The binder studied here, a nanobody, covers a patch of bacterial 6,7-dimethyl-8-ribityllumazine synthase where loops meet helices, mixing aromatic and aliphatic side chains with exposed backbone. Every structure and binding effect described is computed, not measured.

Target sequence: MIETFEGDHNAKGLRFGVVVSRFNDFITSNLLTGALEGFKESGVEETDLKILKVPGAFEIPQAAKKLCSTESFDAIVCLGAVIRGDTPHFDYICAETSRGIGQVGLDFNIPVLFGVLTTENLEQAVARSGSGSSNKGREAALAAVEMATMYKKL

Starting binder: QVQLVESGGGVVQPGRSLRLSCAASGSTSSISMMGWYRQAPGKQRELVASIDIGSGSLNYADSVKGRFTISRDNSKNTMYLQMNSLKPEDTAVYYCYAITKVPTSYGVNKYYKYWGQGTQVTVSS

The two are predicted to dock like this:
């Protein structure tokens, strides 16, 4: 039998950090609500959550790094919304945000989840920040629970 | 700033129809999307229908597809929700919303959401 480790849905007693950007805040606040619901459904208590709010998506990786440097967390969830405008700055912001978030997880050897919307238009962002299973913030929180619980088994 | 005023709510019997209106005023040229949410007692707000102003693309919640129709009169800055074949499950406060677009010098768009005050729709036998 191949030794196999999977996460589960029981995150009671685990600590999670959340970094959420304020740019397009009605979208990102919906992502945060979804993430908090996902954590609550997994047994995470409010006292085991810490939320950092940052101006925009570009600031997410550095805030996640700061959070990882100062406290022990079982996973970090990053939430933001970058919607394409009329210049290539969208591509640079999305690329650096994605790269930086990935690097923090590798550098600190803890799960850091990418819940940042990078969409071509408002319609796509709204569709991904609604209620229920379509909410990418909820998906990111559930993935954080899965990763953290799997890591605890190693 | 955008201000939104809903009208057309009321009490109706199952199977009947209502038409909601949402009049927009203020900086209406910046509106990129408009639509309706509803909130039933003890539940969170849920999207009912929306219209993308630029593309004309429409979106409906599965629970209202085929029964509700969203439309807009550009000359009056007014959006409508025609609600046919109403069911008790449609009972809720209905909120008009609008999302405005503000391009930034960074080549990304910033969006703001505005809400109306809500109008009660009650479907009871």
């Amino acid at each position: 039998m191949i030794e196999t480790f999977e996460g589960d849905h029981n995150a009671k007693g685990l600590r999670f950090g959340v970094v959420v950007s304020r740019f397009n805040d009605f979208i990102t606040s919906n992502l945060l609500t979804g993430a908090l619901e996902g954590f609550k459904e997994s047994g995470v208590e409010e006292t085991d959550l810490k939320i950092l709010k940052v101006p925009g998506a570009f600031e997410i990786p550095q805030a996640a790094k700061k959070l990882c440097s100062t406290e022990s967390f079982d996973a970090i969830v990053c939430l933001g919304a970058v919607i394409r405008g009329d210049t290539p700055h969208f591509d640079y912001i999305c690329a650096e945000t994605s790269r930086g978030i990935g690097q923090v997880g590798l550098d600190f050897n803890i799960p850091v989840l990418f819940g940042v919307l990078t969409t071509e238009n408002l319609e796509q962002a709204v569709a991904r920040s609604g209620s229920g299973s379509s909410n990418k913030g909820r998906e990111a929180a559930l993935a954080a629970v899965e990763m953290a619980t799997m890591y605890k088994k190693l | 700033q955008v201000q939104l005023v809903e009208s057309g709510g009321g009490v109706v019997q199952p199977g009947r129809s209502l038409r909601l209106s949402c009049a927009a005023s203020g900086s209406t040229s910046s509106i990129s999307m408009m639509g309706w949410y509803r909130q039933a007692p003890g539940k969170q707000r849920e999207l009912v229908a929306s219209i993308d102003i630029g593309s004309g693309s429409l979106n409906y919640a599965d629970s209202v597809k085929g029964r509700f129709t969203i439309s807009r009169d550009n000359s009056k800055n007014t959006m409508y929700l025609q609600m046919n074949s109403l069911k008790p499950e449609d009972t809720a406060v209905y909120y008009c919303y609008a999302i405005t677009k503000v391009p930034t010098s960074y080549g990304v768009n910033k969006y703001y959401k505005y809400w109306g005050q809500g109008t009660q729709v009650t479907v009871s036998s």

Numbering runs sequentially along each chain, not by an antibody scheme. Every swap is in the binder, and target residues are marked as such.

The first trial is S32F/Y112F. S32 in CDR1 grazes target L122, and Y112 in CDR3 grazes target F26. Is predicted binding stronger or weaker?

Result: Weaker, so the starting design stays. The variant cannot be placed reliably on the target, leaving the cause unclear.

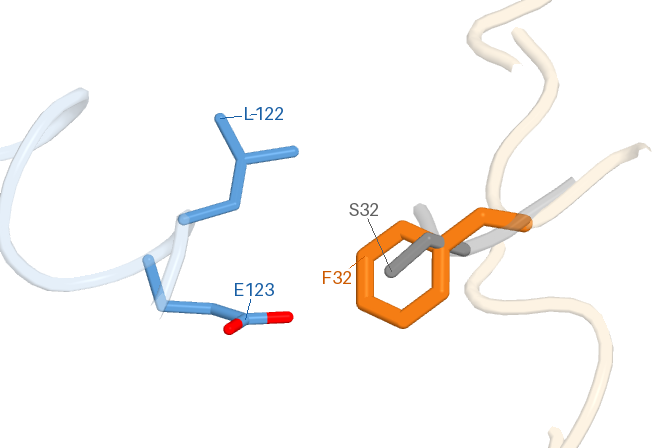
S32F near target L122 and E123, with old side chains gray, new ones orange and target residues blue. The close-ups each come from a single predicted structure, whose polar contacts are dashed; the text follows the consensus of the predictions, so the two can differ.

D52 in CDR2 sits near the like-charged target E123, while V108 in CDR3 rests on target F23 and F90. What does D52F/V108L do to modelled binding?

Result: It enhances binding, and both swaps are kept. F52 lies against target L122, E123 and V126, and L108 adds target V82 and H89. Relieved repulsion and fuller hydrophobic contact may both contribute.

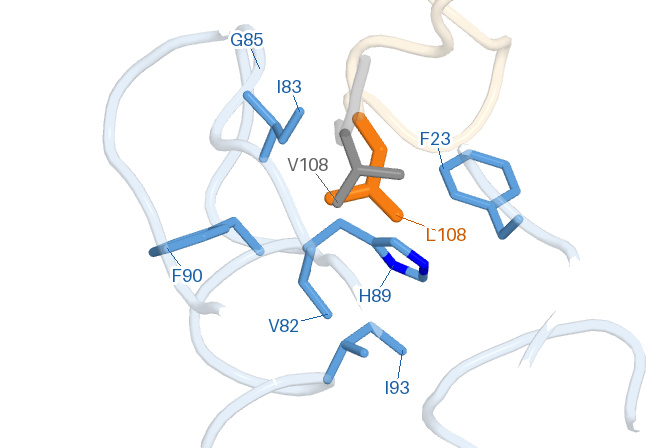
V108L among target F23, V82, H89 and F90.

N109 in CDR3 hydrogen-bonds to the backbone of target R84. How does N109G stack up against the best design so far in predicted binding?

Result: Ahead, and it is carried forward. The backbone of G109 hydrogen-bonds to target N24 and I83. Without a side chain, the loop probably settles more easily against the target.

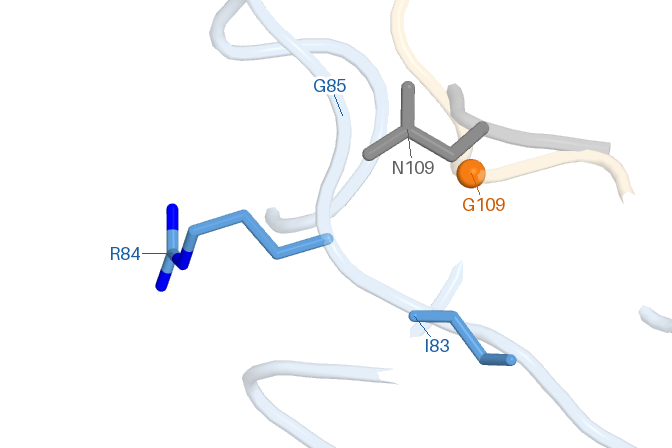
N109G beside target I83, R84 and G85.

In CDR3, G107 shares a backbone hydrogen bond with target G85, and K110 leans on target F23. If we introduce G107V/K110V, does predicted binding go down?

Result: Yes, sharply, and the pair is dropped. V110 still meets target F23, but V107 contacts target H89 and loses the backbone bond. Branched valine may distort this turn, though either swap could be responsible.

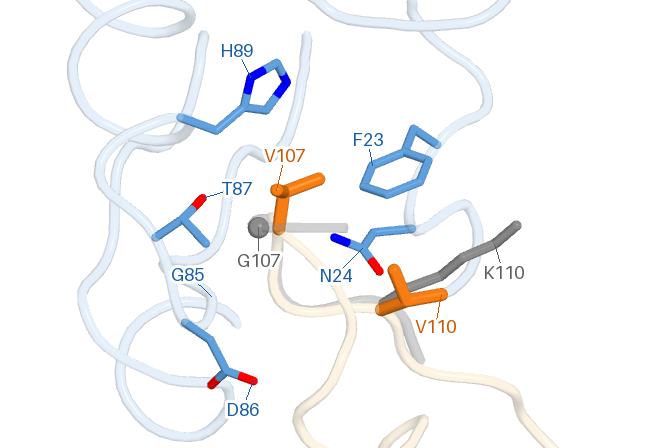
G107V/K110V with target F23, G85 and H89.

L108 nestles among target F23, H89, F90 and I93, and G109 bonds to target N24 and I83. Is L108S/G109N expected to bind more strongly or more weakly?

Result: Far more weakly, so it is set aside. S108 makes only glancing contacts, and N109 trades both bonds for one to target R84. Undoing the helpful glycine swap probably explains part of the loss.

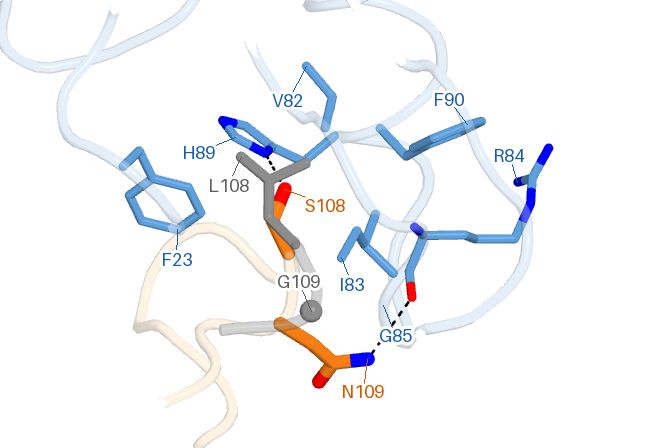
L108S/G109N near target F23, I83, R84 and F90.

Y111 in CDR3 lies against target F26, I83 and L122, and its backbone, like that of G109, bonds to target N24. What does G109N/Y111W do to computed binding?

Result: It impairs binding badly and is discarded. N109 only skims the surface, W111 loses target F26, and neither bonds to target N24. Added bulk may unseat this stretch.

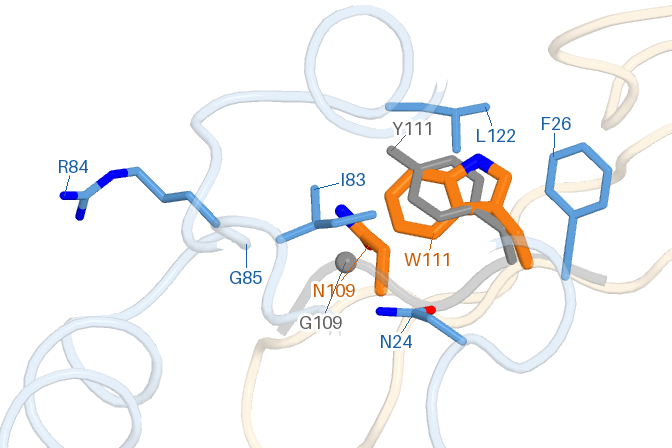
G109N/Y111W with target N24, F26, I83 and L122.

F52 covers target L122, E123 and V126, while L108 fills the hollow by target F23 and F90. Where does F52L/L108G stand in predicted binding?

Result: Far behind the best design so far, which stays. No dependable pose emerges. Shrinking two hydrophobic contacts together may cost too much, but their shares are unknown.

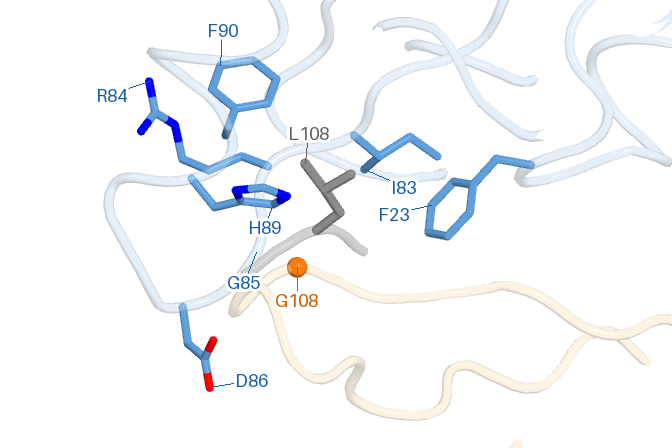
L108G laid onto the earlier design's pose, near target F23, H89 and F90.

Neither Y97 nor Y112, toward opposite ends of CDR3, touches the target consistently. With Y97S/Y112E, does modelled binding go down?

Result: No, it goes up, and both swaps stay. S97 makes no lasting contact and E112 just brushes target F26. Binder Y106 and G107 gain backbone bonds to target T87 and D86, hinting at an indirect effect on loop shape.

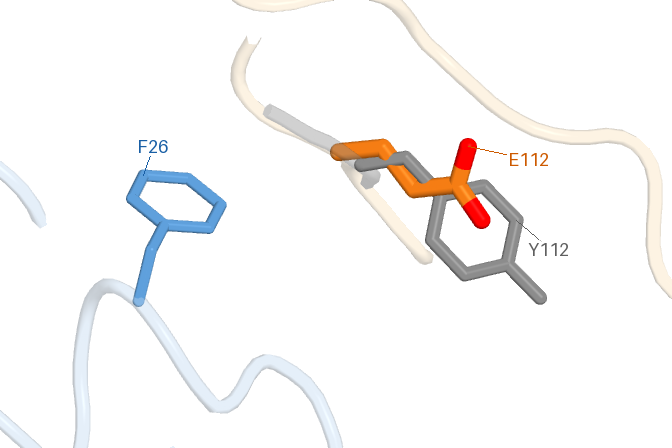
Y112E beside target F26.

Y106 in CDR3 rests on target H89 and bonds to target T87, while L108 contacts target F23, H89 and F90. Is predicted binding stronger or weaker with Y106W/L108G?

Result: Neither; it is about equal, and the pair is not adopted. W106 keeps the tyrosine's contacts, G108 hardly reaches the target, and binder K101 gains a salt bridge to target D86. Leucine is apparently dispensable here, perhaps through compensation.

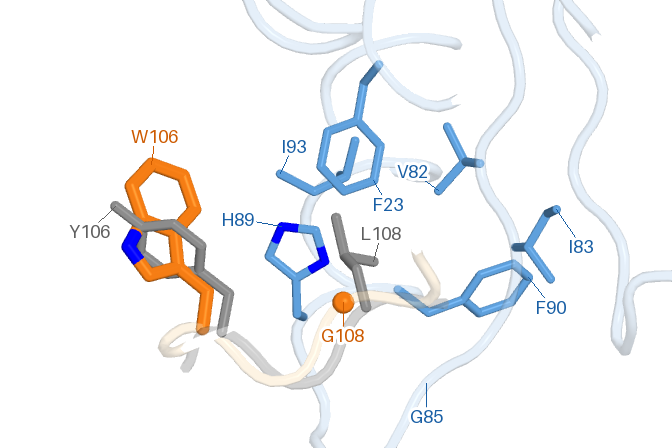
Y106W/L108G near target F23, H89 and F90.

Y111 still spans target F26, I83 and L122. What does Y111G alone do to expected binding?

Result: It impairs binding severely, with no trustworthy pose, so tyrosine stays. The ring likely anchors the loop on this hydrophobic patch, and glycine may also loosen the backbone.

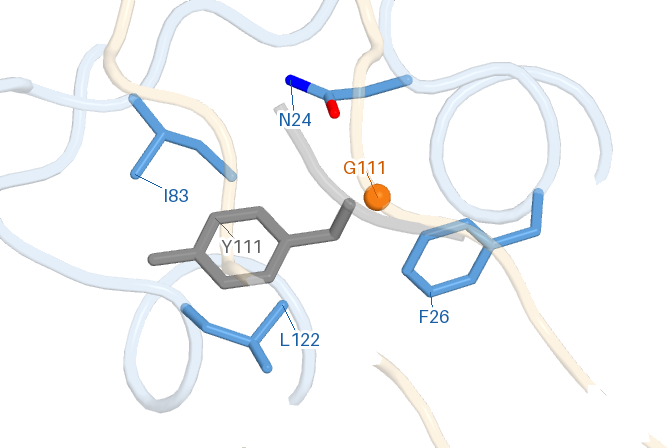
Y111G laid onto the earlier design's pose, with target N24, F26, I83 and L122.

F52 and Y111 both contact target L122, from different loops. How does F52N/Y111A compare with the best design so far in modelled binding?

Result: Far behind, and it is dropped. N52 hydrogen-bonds to target E123 but loses target L122 and V126, while A111 loses target I83 and L122. The new polar bond seemingly cannot replace what two rings bury.

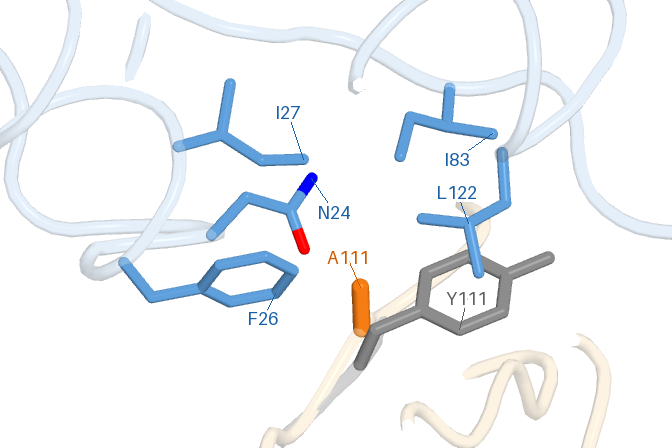
Y111A facing target N24, F26, I83 and L122.

L108 remains against target F23, H89 and F90. If we introduce L108M, does predicted binding fall?

Result: No, it holds steady, and leucine is retained. M108 keeps target F23 and H89 but not F90, suggesting that an exact fit matters little here.

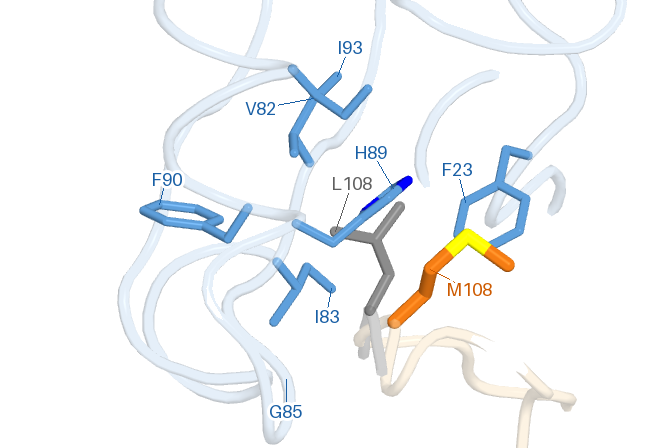
L108M among target F23, H89 and F90.

K110 lies along target F23. Is K110Y predicted to bind more strongly or more weakly?

Result: Neither; about the same, so lysine stays. Y110 keeps target F23 and adds target N24. A ring and lysine's hydrocarbon stem probably serve similarly, with no need for the charge.

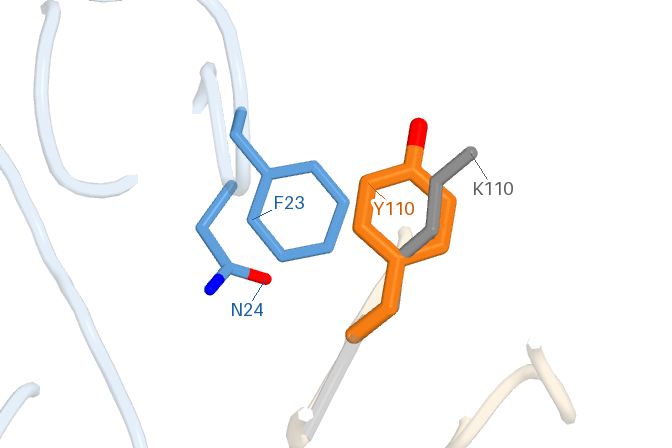
K110Y beside target F23 and N24.

M33 in CDR1 rests on target V126, and T104 in CDR3 has no consistent contact. What does M33Q/T104D do to computed binding?

Result: It enhances binding, and both swaps are kept. Q33 only grazes target V126, while D104 now meets target F23. These contacts do not readily explain the gain.

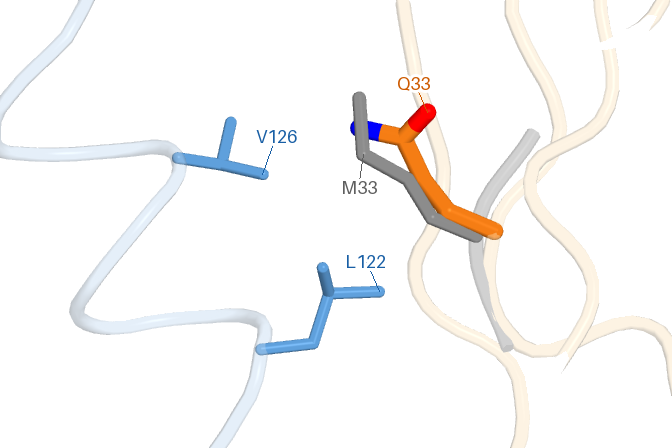
M33Q near target L122 and V126.

Y111 sits on target F26, I83 and L122, and K113 in CDR3 also touches target F26. How does Y111I/K113H stack up in predicted binding?

Result: Behind the best design so far, so it is left out. I111 keeps the tyrosine's partners and H113 still meets target F26. Isoleucine may fill the patch less well, but the contacts do not settle the cause.

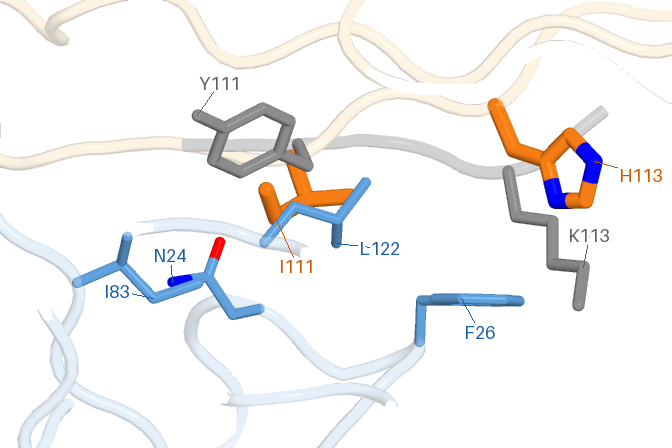
Y111I/K113H with target N24, F26, I83 and L122.

G109 bonds through its backbone to target N24 and I83, and E112 brushes target F26. With G109D/E112Y, does modelled binding go down?

Result: Yes, steeply, and neither swap is kept. D109 presses on target R84 and G85 and loses the bond to target N24, while Y112 merely skims target F26. Crowding at 109 would fit the asparagine variants, though reverting 112 may also hurt.

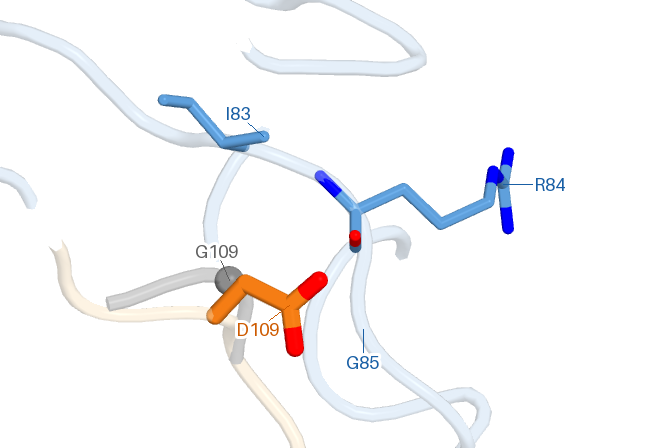
G109D against target I83, R84 and G85.

The best design overall carries M33Q/D52F/Y97S/T104D/V108L/N109G/Y112E. It is predicted to bind far better than the start, with a confidently modelled interface.

Final binder: QVQLVESGGGVVQPGRSLRLSCAASGSTSSISQMGWYRQAPGKQRELVASIFIGSGSLNYADSVKGRFTISRDNSKNTMYLQMNSLKPEDTAVYYCSAITKVPDSYGLGKYEKYWGQGTQVTVSS

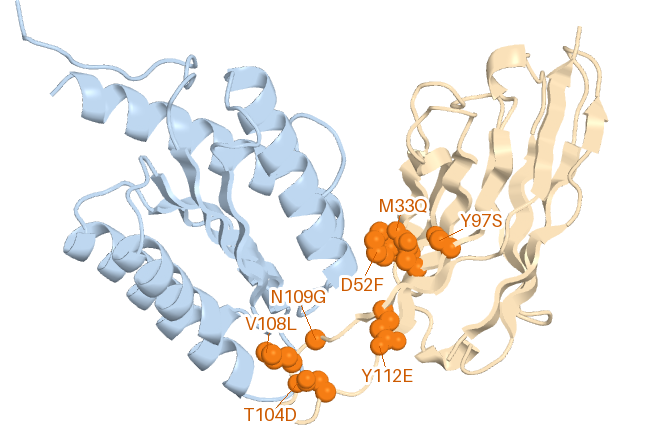
The final complex, with the target pale blue, the binder pale orange and side chains that differ from the start as orange spheres.

For this target, the predictions favor two aromatic anchors: binder Y111 across target F26, I83 and L122, and binder F52 over target L122, E123 and V126, though 52 was never changed alone. They also favor glycine at binder 109, whose backbone bonds to target N24 and I83, and probably at 107, beside target G85 and D86.

Other binder positions look more forgiving. Leucine or methionine serves at 108, and even glycine does alongside W106, while lysine or tyrosine suits 110. Polar residues at 33, 97, 104 and 112 are favored, but were adopted only in pairs. The predictions argue against adding a side chain at 109, replacing the tyrosine at 111, or returning an acid to 52 beside target E123.